# Mutating a minibinder against chorismate lyase

The starting design is a 92-residue minibinder that lays helices 1 and 4, with nearby loops, across the strands of its target, chorismate lyase from an unclassified Kitasatospora.

Target sequence: MPSTTTATGIPAHAFADPFTRRLLGRTASTTAQLEERLGTRLRLRLIDQRLVVPDPPAQEAHLVRRTELRTPEGLVVSRNLVLGRLPEQQELTEIVTGLTEPLGRALAAHGITEHRTPLGVSLSRWPDGTTAVRRRYLLRIGQEAPLYVLELFNPAVVPATPADSTPDDTTPADTTPADTSRWAA

Starting design: SEKDAEILDFMFQEFDGIDFDKEYSKEEMEEELEKIIKALKEKYGDDKDIDYSKLSDLKIIIDSLPDAPSKSFQLIVAVYLLFLRLLRKRRR

This is the structural model for those sequences.
């Protein structure tokens, strides 16, 4: 099967849940898709943020930023990490370092074109220890250098349950972890 | 470049090993950095364009970072700085 994306790792069709497959198969705004599924507007919470200059005396500043998207009731829906060269345009810098609006919503409100290039999908753990979907992509805003985005999704909202792609299941009493197609054990 | 993107994707995978809710001690941060450096050398140790001698500077950077809201964030920053230094070397 030829890949239609540049993403590596777990393909979207490897997941059983239809919403998970749709979310991972599209480059549309993550925030908008999550809001549609949940029927509520999500709020941004800034966890931490820092501007760093990796090799002084160079003046190149880079952003390191962690955020969460939360329901109004306080359910954490996603945890996000943004890394990359700080935009040179001040308006874009203010948007990507913003305290109150999810990035995609802020860009849309300002009429700013963005492009997302998938990098990959993998599995990680949610803070309660359950298996969670992790997605990585490049975010290009205007002519600025790309930002690297890592998203970790709450399994209660974006289930990581694997699709059953093989009915030949011997049901061994002691299955070794070499079989990654069954990661939600 | 393609190689730079591959190395940055490796960095993202190493963030799986970082517990974003943990309060790392300085010694624990150093241990995590050493694990990441070891994994990097195992995967890219034959790549002659990667100069590992710059990695000792990162411990100095960690020691000089101001207080932060969390130690996990300091570790994330340190890892990102590590990879930026490696990538700049490759761009010569």

Binder residues F12, F73, I76 and Y80 cover a largely hydrophobic surface that includes target V64, L81 and L83, while binder aspartates pair with surrounding target arginines. All structures and changes in binding described here are computed, and none has been checked by experiment.

Each mutant is made from, and compared with, the working design, meaning the best so far. Mutations are always in the binder and are carried forward only where stated.

## 1. What does D67→N do?

Loop residue D67 only grazes target R50. The mutant comes out about level in the prediction. N67 makes a backbone hydrogen bond with R50, which apparently adds little.

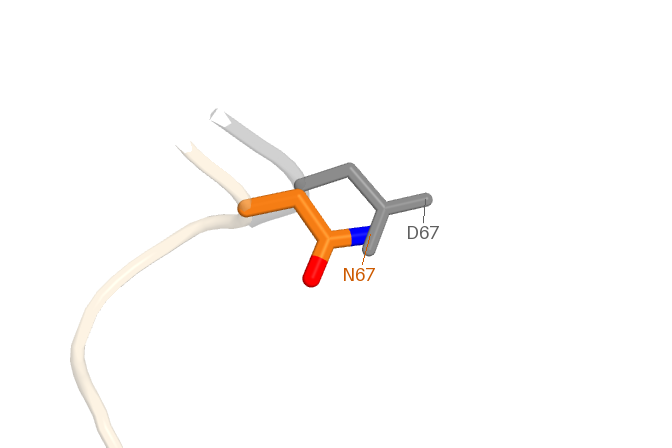
D67→N, with the old side chain gray and the new one orange; target residues, blue in close-ups, are too distant to appear here. Each close-up shows one of several predicted models, with close polar atoms joined by dashes; the text follows the consensus of the predictions, so the two can differ.

## 2. How does F12→K + D67→E fare?

F12, on helix 1, rests against target L83, R136, Y148 and L150, while D67 skims R50. The pair is predicted to weaken binding. K12 keeps only Y148, and E67 gains a backbone hydrogen bond with R50. Lost hydrophobic packing is a likely cause, though neither mutation is tested alone.

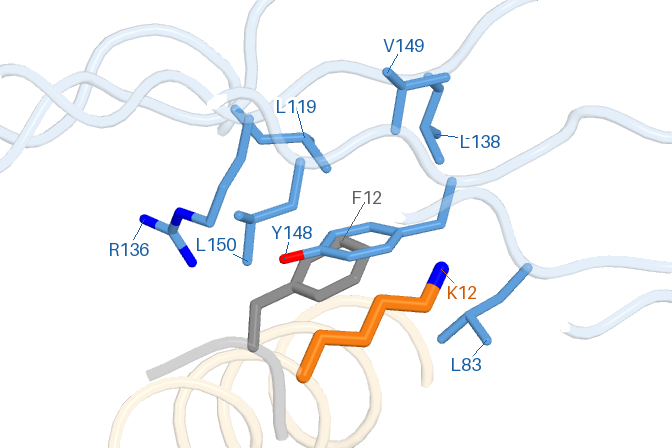
F12→K among target L83, R136, Y148 and L150.

## 3. What happens with I76→L?

I76, on helix 4, lies against target R66 and L81. Predicted binding hardly changes. Leucine also reaches target V64, but the binder loses F12's contact with L83 and hydrogen bonds from F20 and S70 to R66, perhaps cancelling the gain.

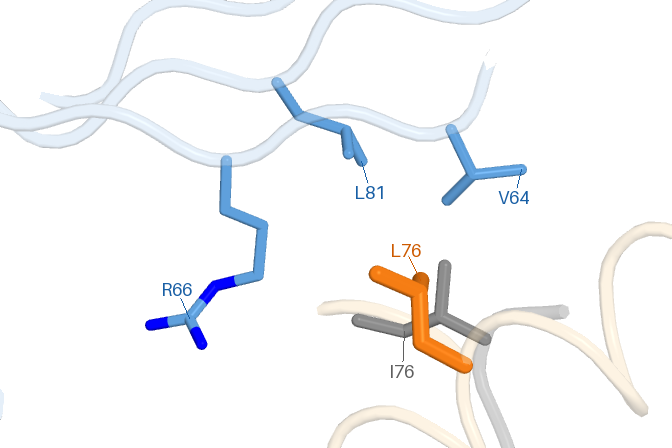
I76→L beside target V64, R66 and L81.

## 4. What comes of A68→Q + L84→I?

Loop residue A68 brushes target R50, and L84 on helix 4 meets target P54 and H62. The prediction is essentially unchanged. So are both residues' contacts, which may be why.

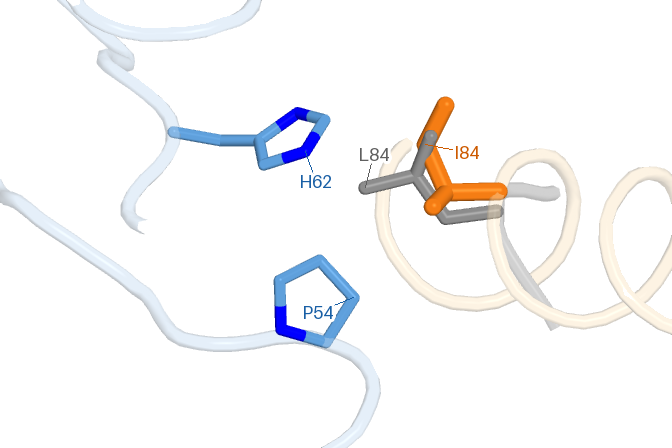
L84→I beside target P54 and H62.

## 5. How does F12→Y compare?

The F12 ring contacts target L83, R136, Y148 and L150. This mutant roughly ties with the working design in the prediction. Y12 lies against target L119 and Y148, while binder L8 loses Y148. An aromatic ring seems able to find comparable packing here.

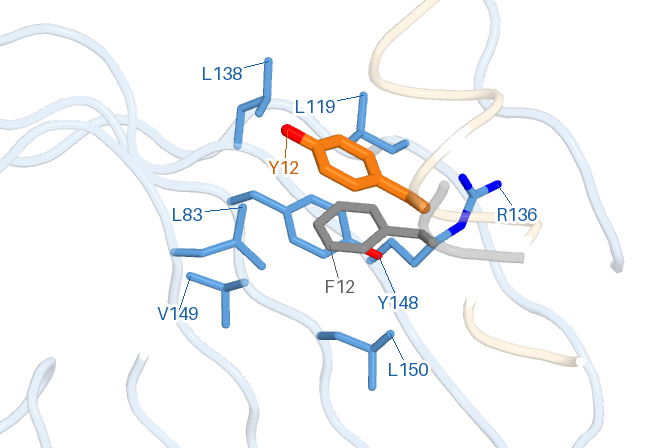
F12→Y with target L83, L119, R136, Y148 and L150.

## 6. What about F12→Q?

The same ring, on the same target patch, now gives way to an amide. The mutation is predicted to impair binding. Q12 retains only target Y148, suggesting that a flexible polar side chain cannot replace the broad face of phenylalanine or tyrosine.

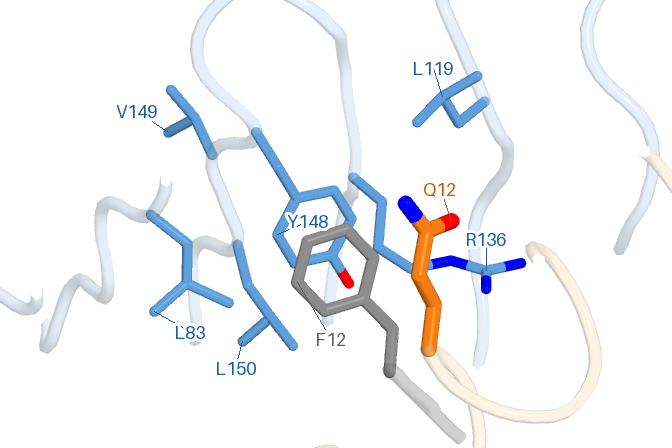
F12→Q among target L83, R136, Y148 and L150.

## 7. What does Q13→M do?

Q13, on helix 1, has no lasting contact with the target. The mutant comes out ahead in the prediction and becomes the working design.

M13 lies against target R134, R136 and L150. Binder A5 now reaches target L138, and binder D9 reaches L119 and Y148, although binder F12 gives up R136, Y148 and L150. Methionine probably suits this spot because arginine stems, like leucine, offer nonpolar surface.

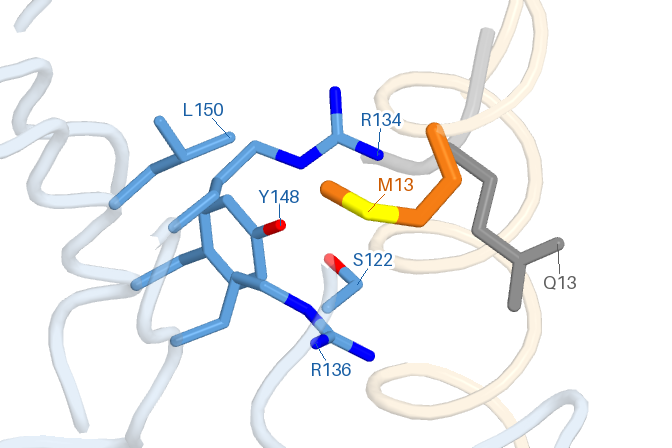
Q13→M near target R134, R136 and L150.

## 8. How does F20→W fare?

In the working design, loop residue F20 sits against target I47, R66 and R79. The mutation is predicted to strengthen binding and is kept. W20 holds those partners and adds target N80. Its larger ring plausibly covers enough surface to outweigh the loss of binder D16's hydrogen bond to target S124 and binder I18's contact with L150.

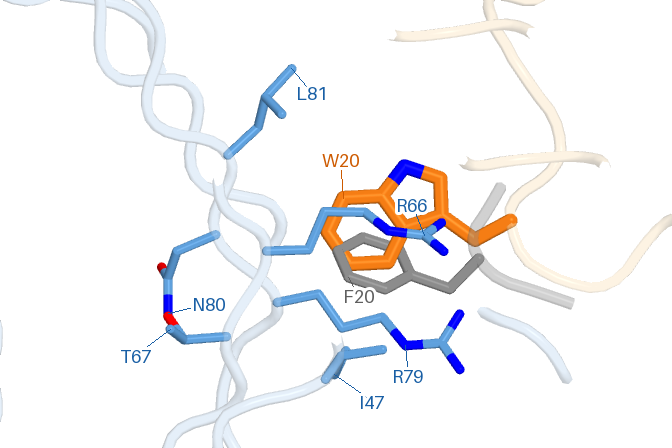
F20→W against target I47, R66, R79 and N80.

## 9. What happens with V77→L?

V77, on helix 4, touches target V64. Predicted binding stays much the same. The longer leucine also reaches target R50, apparently to little effect.

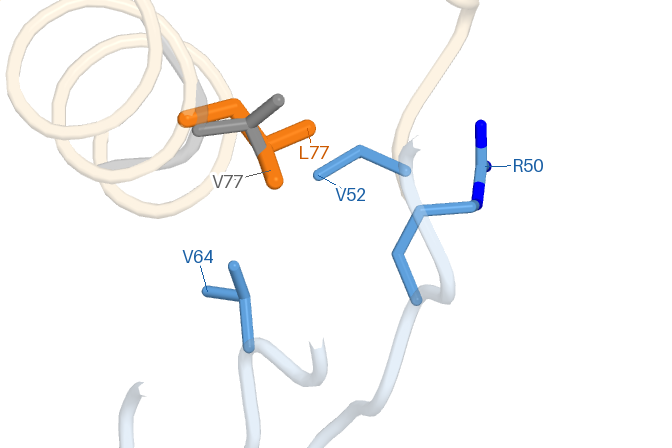
V77→L near target R50, V52 and V64.

## 10. What comes of F12→N + L81→G?

Binder F12 now rests on target L81 and L83, and the binder's own L81, on helix 4, meets target V52. This mutant comes out far behind in the prediction. It cannot be placed reliably on the target, so its contacts are unknown. Both mutations remove hydrophobic surface, and glycine may loosen the helix, but their effects cannot be separated.

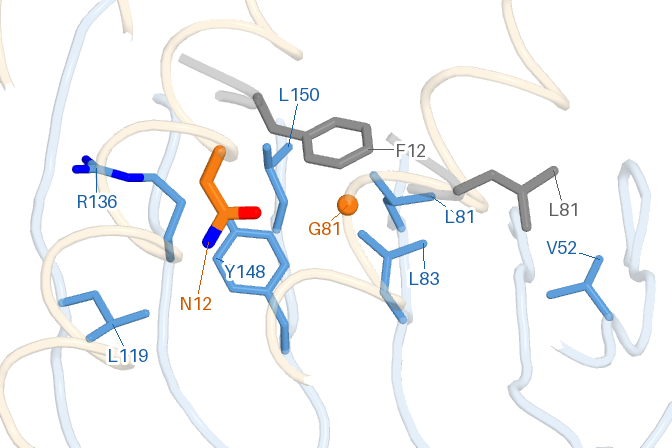
F12→N + L81→G overlaid on the working design's pose, with target V52, L81 and L83.

## 11. How does I18→S + P66→K compare?

Both positions lie in loops: I18 has no stable target partner, and P66 leans on target R50. Together the mutations are predicted to improve binding, and both are carried forward.

S18 hydrogen-bonds to target S124, as binder D16 does once more. K66 makes no lasting contact, but target R50 gains packing from binder L65 and a salt bridge from binder D67. The benefit could come from either loop's new polar pairing, or from both.

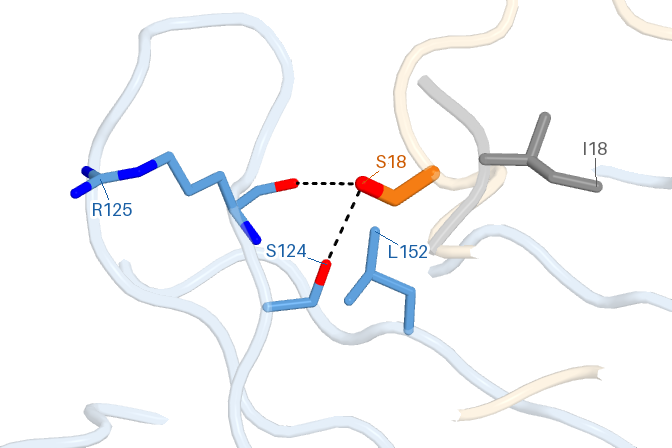
I18→S near target S124, R125 and L152, with the earlier binder overlaid on the new pose.

## 12. What does D21→E + R88→K do?

Loop residue D21 now only brushes target R79, while R88 on helix 4 forms a salt bridge with target D55. The prediction shows little change. E21 bridges to R79, but K88 merely grazes target D55 and P56, so one salt bridge seems traded for another.

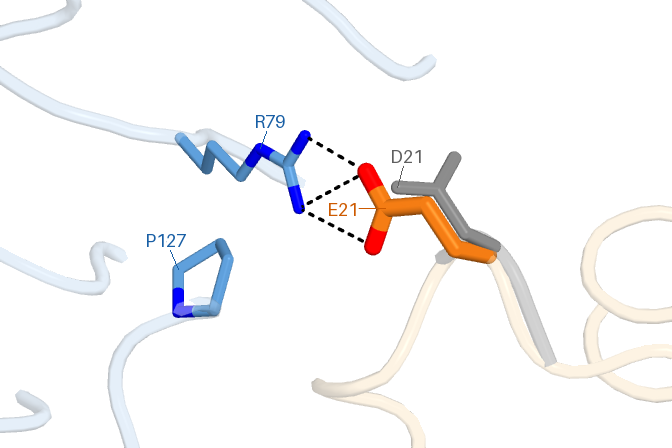
D21→E with target R79 and P127.

## 13. What about R85→K?

R85, on helix 4, makes only glancing contact with target D55. The mutant comes out roughly even in the prediction. K85 forms a salt bridge with D55, perhaps worth little because binder R88 already pairs with it.

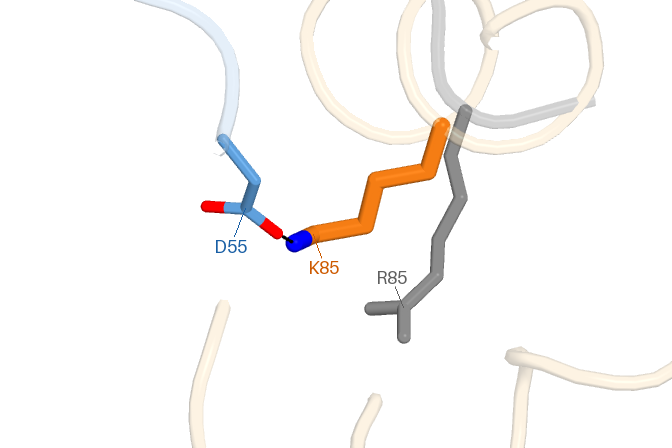
R85→K beside target D55.

## 14. How does L84→F fare?

L84 sits against target P54 and H62. No clear change in binding is predicted. F84 keeps both partners and binder L81 gains P54, but binder L8 loses target L83, and binder L65 and V77 lose R50. These shifts may offset each other.

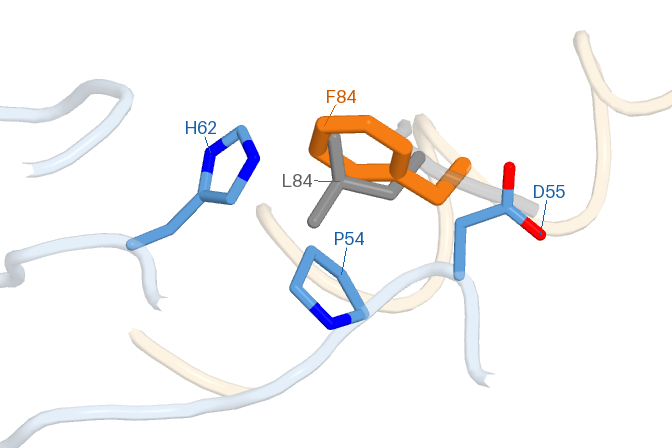
L84→F near target P54, D55 and H62.

## 15. What happens with I76→Y + R91→K?

I76 contacts target R66 and L81, while R91, near the end of helix 4, has no regular partner. The pair is predicted to impair binding.

Y76 keeps the same neighbours and K91 stays free. Binder S18 gains target R125 but loses its hydrogen bond to S124. Binder D16's salt bridge to R134 and binder L65's contact with R50 also disappear. The bulky tyrosine may disturb the fit where leucine was tolerated, though it is not tested alone.

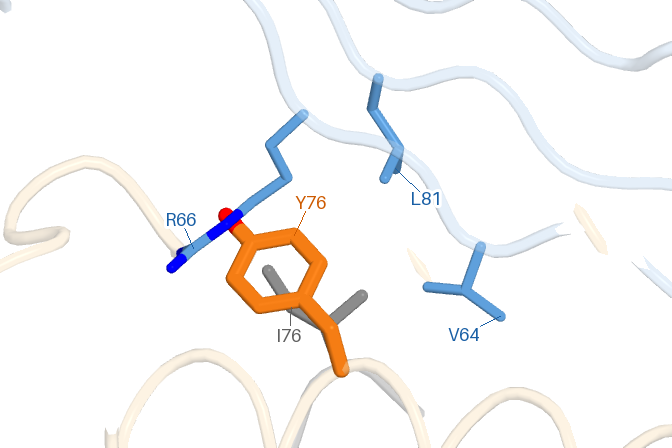
I76→Y beside target V64, R66 and L81.

## 16. How does L81→F compare?

Binder L81 rests on target V52. Predicted binding holds about steady. F81 extends to target P54 as well, but leucine apparently supplies enough hydrophobic contact already.

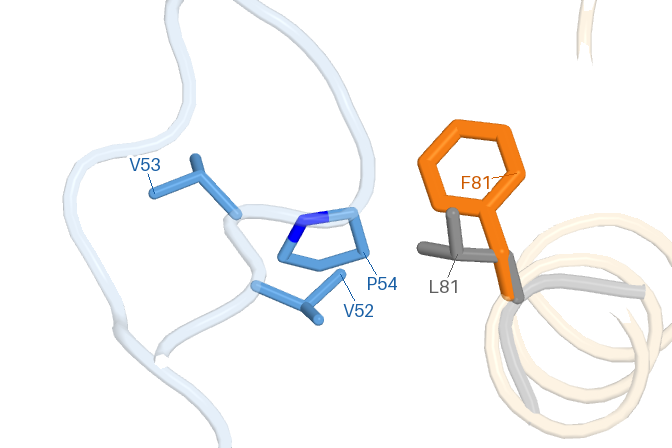
L81→F with target V52, V53 and P54.

## 17. What comes of W20→K + V77→W?

W20 spreads over target I47, R66, T67, R79 and N80, and V77 meets target R50 and V64. The mutations are predicted to weaken binding greatly.

K20 has no stable contact, W77 adds target V52, and the binder shifts. Backbone hydrogen bonds form from binder F12 and F15 to target R134 and from binder G17 to R79, while binder M13 loses R134 and R136 and binder D16 loses S124. Removing the ring at position 20 is a plausible cause, but crowding at 77 may contribute.

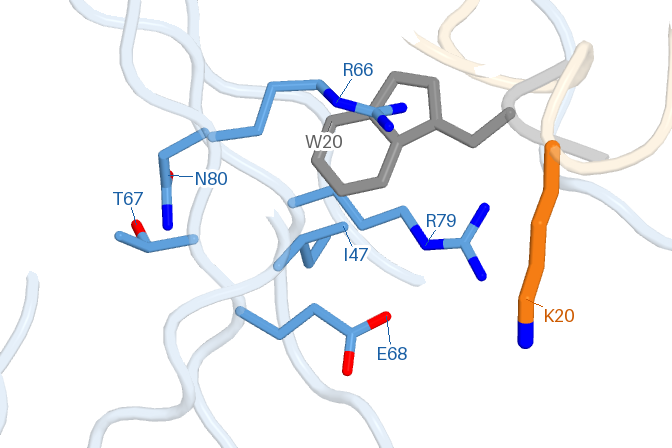
W20→K among target I47, R66, T67, R79 and N80.

## Which design results?

The overall best is mutant 11, carrying Q13→M + I18→S + F20→W + P66→K. It comes out far ahead of the starting design in the prediction, with a confidently modelled interface.

Final design: SEKDAEILDFMFMEFDGSDWDKEYSKEEMEEELEKIIKALKEKYGDDKDIDYSKLSDLKIIIDSLKDAPSKSFQLIVAVYLLFLRLLRKRRR

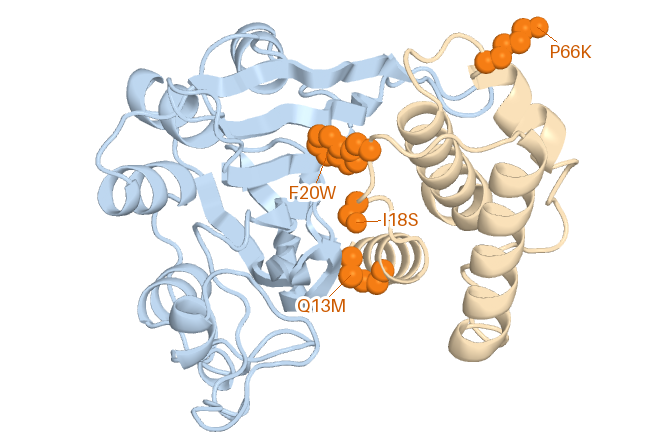
The final complex, with the target pale blue, the binder pale orange and the mutated side chains as orange spheres.

## What does this target want from a binder?

The predictions favor broad nonpolar cover of the target's strands, including its arginines. On the binder, that means an aromatic ring at 12, methionine at 13 against target R134 and R136, and tryptophan at 20 against target R66 and R79. Helix 4 contributes F73 and Y80, never varied here, and a medium-sized aliphatic side chain at 76. Positions 77, 81 and 84 accept some other hydrophobic residues without predicted gain.

Around this core, the favored design pairs binder D9, D16 and D67 with target R136, R134 and R50 respectively, and binder R88 with target D55. Binder S18, favored together with K66, hydrogen-bonds to target S124.

The predictions argue against a nonaromatic polar residue at 12. Less certainly, since each came with another mutation, they also disfavor lysine at 20, glycine at 81 and bulky rings at 76 or 77. An added contact alone often brings no predicted benefit, so each should be weighed against what is lost elsewhere.